# Side-chain swaps in a minibinder for a Rieske domain

The target is a Rieske domain-containing protein from a Marinimicrobia bacterium.

Target sequence: MTNWTKLTDCRNLPVQQGRVVVVNEKPIAVFNIDGEFTAMDNRCPHRGGSLGDGEIEGEIVTCPWHGWQFNCRTGRAVENSSITVPTFPVDVRPDGLFVRID

Starting binder sequence: GPLLTRAEALRGHLAIARENVEIIKAFRRGDISLEEALRRGERLLRVLEDVARRAPKTPEMREMFARQRANIRMAMALMALGQ

Co-folded model of the target and the binder:
Amino acid sequence: MTNWTKLTDCRNLPVQQGRVVVVNEKPIAVFNIDGEFTAMDNRCPHRGGSLGDGEIEGEIVTCPWHGWQFNCRTGRAVENSSITVPTFPVDVRPDGLFVRID
Amino acid sequence: GPLLTRAEALRGHLAIARENVEIIKAFRRGDISLEEALRRGERLLRVLEDVARRAPKTPEMREMFARQRANIRMAMALMALGQ
């Protein structure tokens, strides 16, 4: 079964910025990377830092707690590709952004 | 100091986020001591409070700076704990 959920207040997210959105009680990090919206689990796998609050350079987000870096498109940690944050598809529709987290 | 527009407050927020990451990176590289990292963190928190005080008084602005404050404090605590 496929469930798409609308992301509240994400359409105006500026390029190279991220935002934390709660979807069905799950915090999701949403990023606008050069005009493309990506989504991944907000919880940094190290100690649970908020990735949506991280600093972005290119397509890399840096966790604000320990400075671990992840690719916003793939969820892979830069320094250890065996560590991956779950990513979720984003669909751009006339009425907003939608994510599938099933 | 003078009141900020939303755009100016957002630029301040982003500059603070960048400096937080730079402190963390410099500490992890061994470029600065723990004592210096914590001093820079405390100075950064004072900058944050100034920007937040001058920002538009909306719920979203308050929440944005509150989350940023918590993240900087957590980063400082984790550096102090050797984590």

All structures and effects on binding here are computed predictions, not measurements.

## 1. N71->Q and L78->D

Predicted affinity is much lower than for the starting binder, which remains the reference. In binder helix 3, N71 hydrogen-bonds to target D53 and W65 and touches P64, while L78 lies against target W65 and H66. The mutant cannot be placed reliably. A longer amide could miss those bonds, and a carboxylate poorly replaces a hydrophobic contact; either might be responsible.

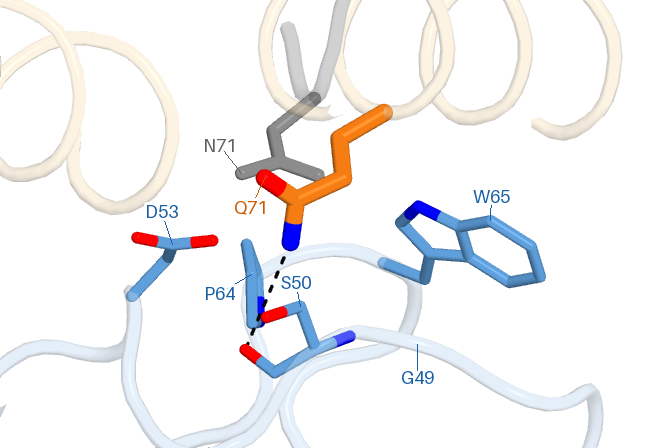
N71->Q near target G49, S50, D53, P64 and W65, with the old side chain gray, the new one orange and target residues blue. Dashes in these pictures mark polar contacts in a single prediction; the discussion ignores those that don't recur across predictions.

## 2. A75->I

This swap alone makes predicted affinity much lower. Binder A75, in helix 3, rests against target W65, and with isoleucine no dependable binding mode emerges. There is probably room for a methyl group here but not a branched chain.

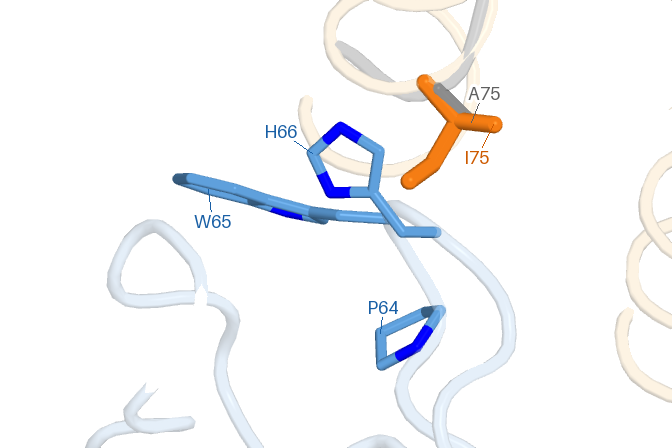
A75->I laid onto the earlier pose, with target P64, W65 and H66.

## 3. L14->I and M74->L

The pair gives much lower predicted affinity. Binder L14, in helix 1, only grazes target Q17, whereas M74 in helix 3 contacts target W65. The mutant's placement is uncertain. Flexible methionine may fit the indole ring better than leucine does, but the swaps cannot be judged separately.

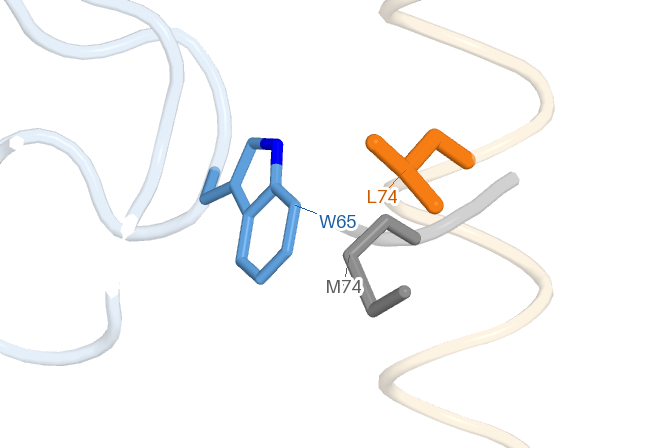
M74->L beside target W65.

## 4. K25->H

Predicted affinity is higher, and this mutant becomes the reference. Binder K25, in helix 1, scarcely reaches target Q69. Histidine sits against target G67 and Q69 and hydrogen-bonds to the G67 backbone. Glycine leaves its backbone accessible, which plausibly suits a compact polar ring.

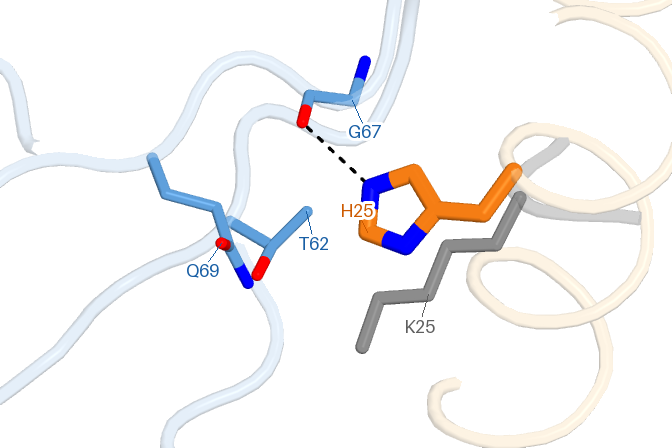
K25->H with target T62, G67 and Q69.

## 5. A17->K and E63->D

Together these yield higher predicted affinity, and both enter the reference. Binder A17, in helix 1, touches only target E55. Lysine extends along target D53, G54 and E55 and hydrogen-bonds to the G54 backbone, bringing positive charge to an acidic patch. Binder position 63, in helix 3, makes no lasting contact either way, so lysine is the likelier cause, though it is not tested alone.

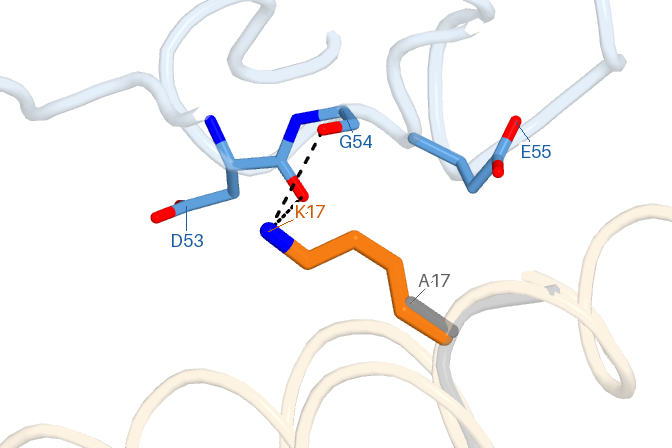
A17->K with target D53, G54 and E55.

## 6. N71->S and A75->F

Here predicted affinity is far lower, and the reference stands. The mutant finds no reliable position on the target. Serine may be too short for binder N71's bonds to target D53 and W65, and phenylalanine may crowd W65, as isoleucine seems to at position 75.

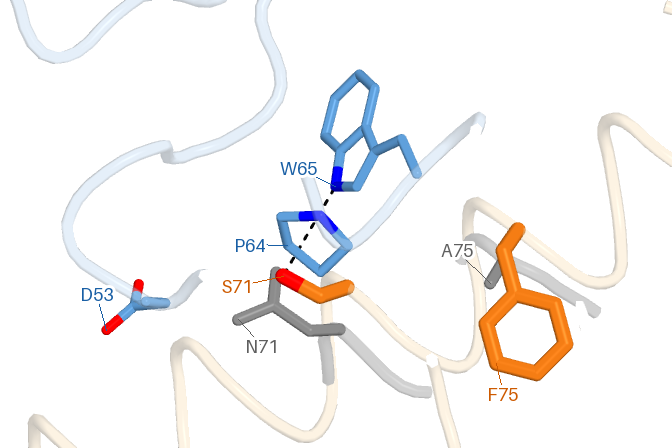
N71->S and A75->F with target D53, P64 and W65.

## 7. V21->I and L78->I

Although both swaps are conservative, predicted affinity is much lower. Binder position 21, in helix 1, still meets target E55 and T62, and position 78 still meets target W65 and H66. These unchanged contacts do not explain the loss; side-chain shape may matter at either site.

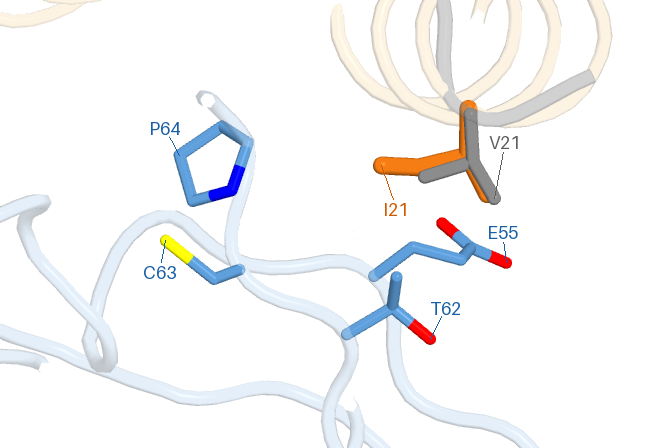
V21->I with target E55, T62, C63 and P64.

## 8. R28->E

Predicted affinity is about the same, so the swap is not kept. Binder R28, in helix 1, leans on target H66, which glutamate only brushes. Binder L14, R18 and R67 also lose contact with target Q17, E55 and V20, respectively. Tolerance of a charge reversal suggests that R28 contributes little.

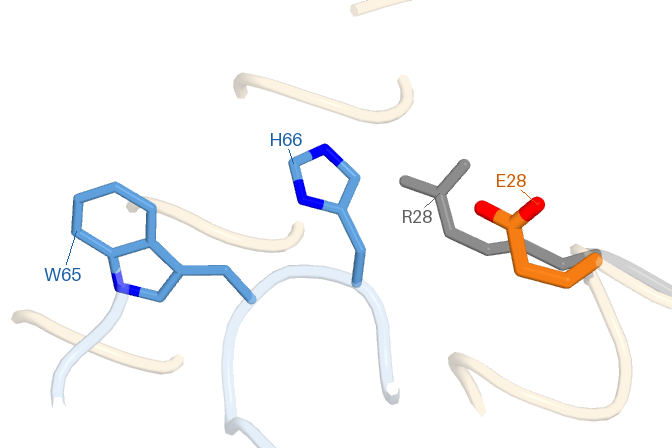
R28->E with target W65 and H66.

## 9. L3->R

The swap leaves predicted affinity essentially unchanged and is not carried forward. Binder position 3 lies in a loop near the N-terminus, where neither side chain holds a contact with the target.

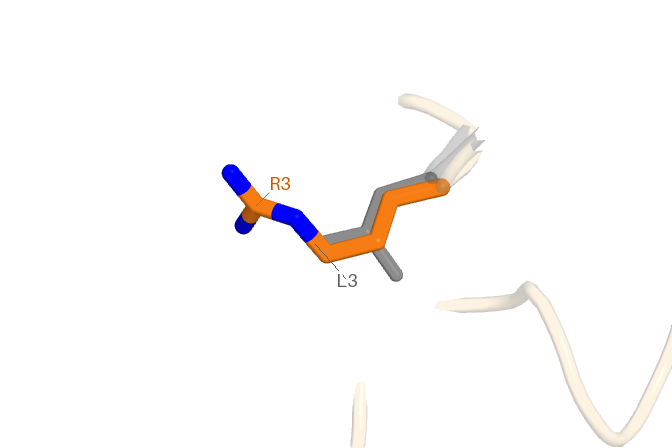
L3->R, with no target residue close enough to draw.

## 10. K17->R and N71->V

This mutant's predicted affinity is much lower. Arginine keeps the hydrogen bond to the target G54 backbone but loses lysine's close fit along D53 to E55. Valine touches target D53 and P64, yet its side chain cannot form asparagine's hydrogen bonds. Target W65 also loses binder A75 and gains I24 as a neighbor. The missing bonds are a plausible cause, but arginine may share the blame.

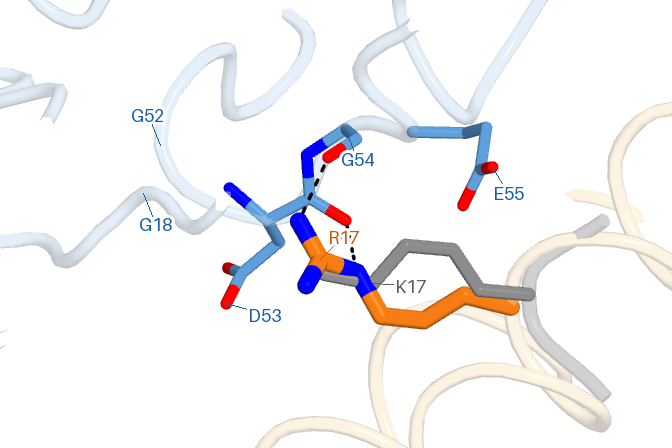
K17->R with target G18, G52, D53, G54 and E55.

## 11. F27->Y and R28->K

Predicted affinity hardly moves, and the reference is retained. Binder position 27, in helix 1, has no persistent target contact with either ring. K28 hydrogen-bonds to the backbone of target H66, where arginine rested against that residue, while binder R67 loses target V20. Position 28 again appears permissive.

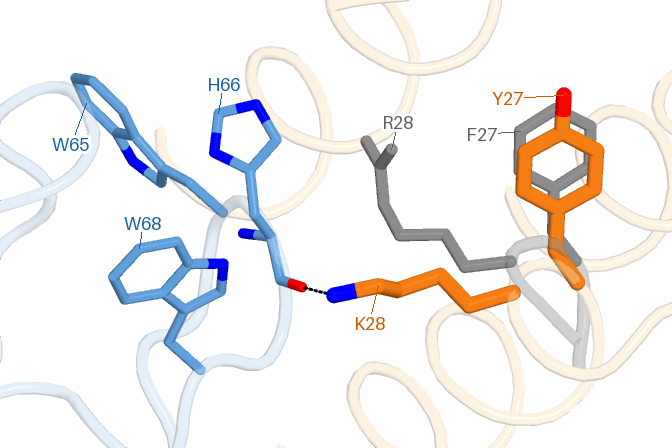
R28->K and F27->Y with target W65, H66 and W68.

## 12. N71->E and M74->N

Much lower predicted affinity follows, with no trustworthy model of the complex. Glutamate would put a negative charge near target D53, where binder N71 makes a hydrogen bond. Asparagine at 74 would offer target W65 less hydrophobic surface than methionine. Either could disrupt the fit.

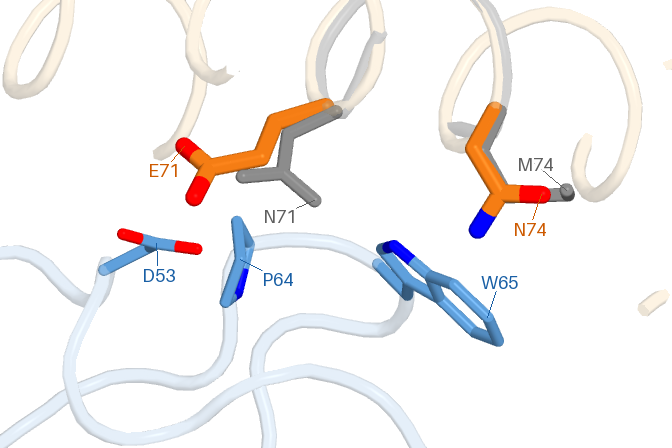
N71->E and M74->N laid onto the earlier pose, with target D53, P64 and W65.

## 13. K17->F

With this single swap, predicted affinity is far lower. Phenylalanine lies against target E55 and T62, giving up lysine's contacts with D53 and G54, and the binder shifts. Binder H13 and Q68 now hydrogen-bond to target E55, while binder R18 loses its contact and salt bridge there. Binder L14 moves from target Q17 to E57. The new contacts evidently do not compensate, suggesting that a bulky nonpolar ring suits this acidic patch poorly.

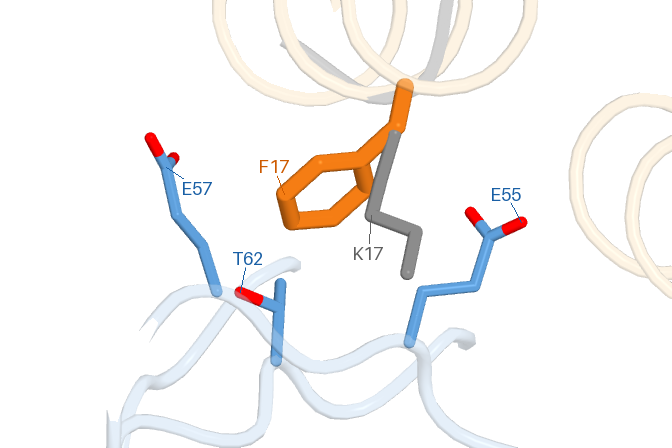
K17->F with target E55, E57 and T62, the old binder laid onto the new pose.

## 14. I24->V

There is no appreciable change in predicted affinity, and I24 stays. Valine preserves this helix 1 contact with target H66, and binder L10 gains one with target Q17. Isoleucine's extra carbon seems dispensable.

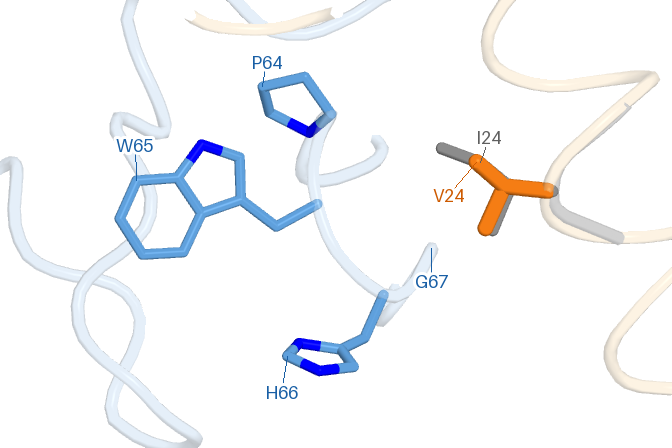
I24->V with target P64, W65, H66 and G67.

## 15. L10->I and N20->H

Predicted affinity is higher with these helix 1 swaps, making this mutant the reference. Histidine keeps binder N20's hydrogen bond to the target P64 backbone and adds contact with the proline itself. I10 lightly brushes target Q17, where leucine had no steady contact, and binder R18 loses its salt bridge to target E55. Histidine's added surface may explain the gain, though the swaps are not separated.

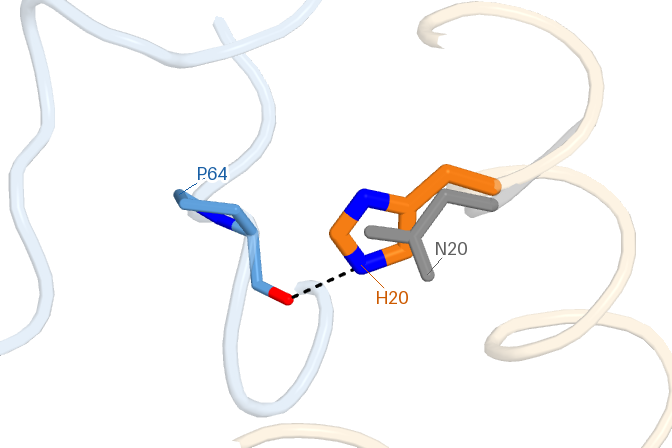
N20->H beside target P64.

## 16. K17->T and M74->Y

The result is much lower predicted affinity. In the current reference, binder K17 hydrogen-bonds to the target D53 backbone and touches G54 and E55; the shorter, neutral threonine reaches only E55. Tyrosine maintains position 74's contact with target W65, but binder I24 loses target P64. Lost reach at 17 or added bulk at 74 could account for the drop.

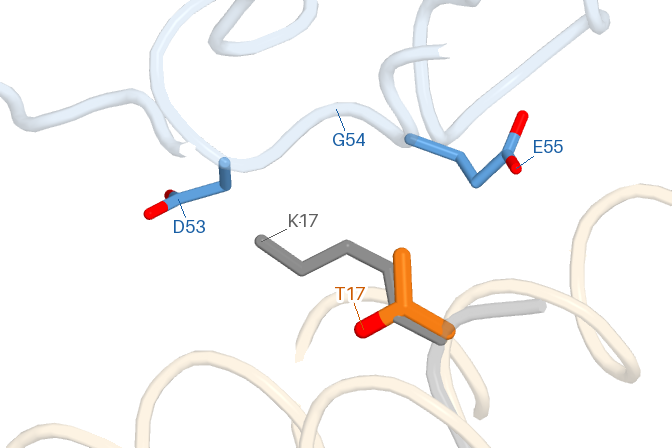
K17->T with target D53, G54 and E55.

## 17. L14->M and V21->L

Predicted affinity is far lower than the reference's. Binder M14 still touches target Q17, and L21 still touches target E55 and T62. However, binder R18 loses target E55, and H25 no longer nestles against target G67 and Q69. Leucine may push helix 1 outward, although methionine's part is unresolved.

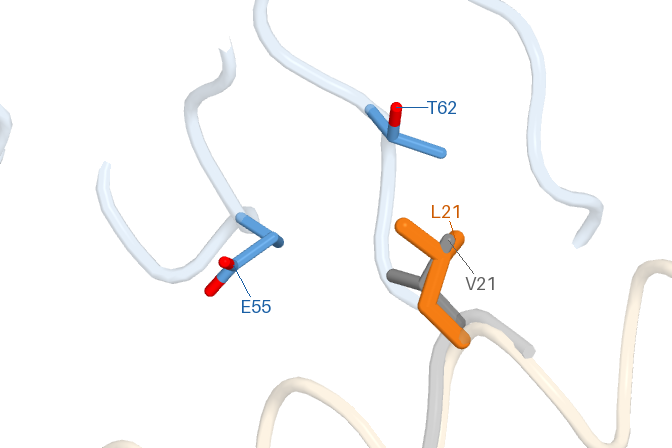
V21->L with target E55 and T62.

## What the predictions favor

The best design is mutant 15, which carries L10->I, A17->K, N20->H, K25->H and E63->D. Its interface is confidently modelled, and its predicted affinity is much higher than the starting binder's.

Final binder sequence: GPLLTRAEAIRGHLAIKREHVEIIHAFRRGDISLEEALRRGERLLRVLEDVARRAPKTPEMRDMFARQRANIRMAMALMALGQ

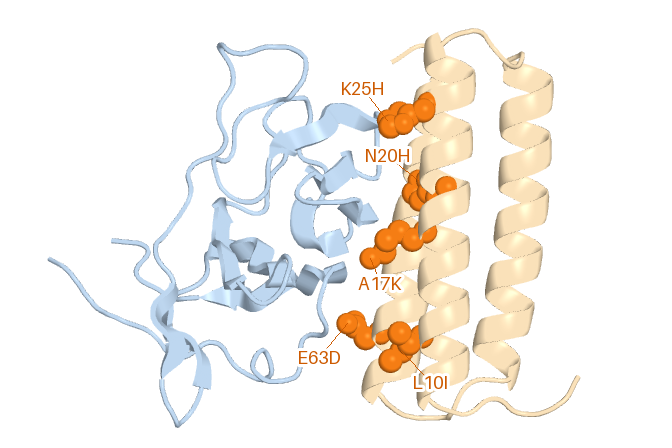
The final complex, with the target pale blue, the binder pale orange and side chains that differ from the start as orange spheres.

On binder helix 3, the predictions favor keeping the residues around target W65: N71 for hydrogen bonds to W65 and D53, a small A75, and hydrophobic M74 and L78. Binder R67 adds a salt bridge to target D53 but is never varied. Every mutant altering 71, 74, 75 or 78 has much lower predicted affinity, although only A75->I is tested alone.

On binder helix 1, they favor polar side chains that reach the target's backbone while fitting against its surface: lysine at 17 along target D53 to E55, histidine at 20 on P64, and histidine at 25 on G67. Valine appears to suit position 21, against target E55 and T62. Binder positions 3, 24, 27 and 28 tolerate the swaps tried, without gain.

The clearest things to avoid are bulk at binder position 75 and phenylalanine at 17. Paired swaps also caution against enlarging V21, replacing N71, or placing acidic or small polar side chains against target W65.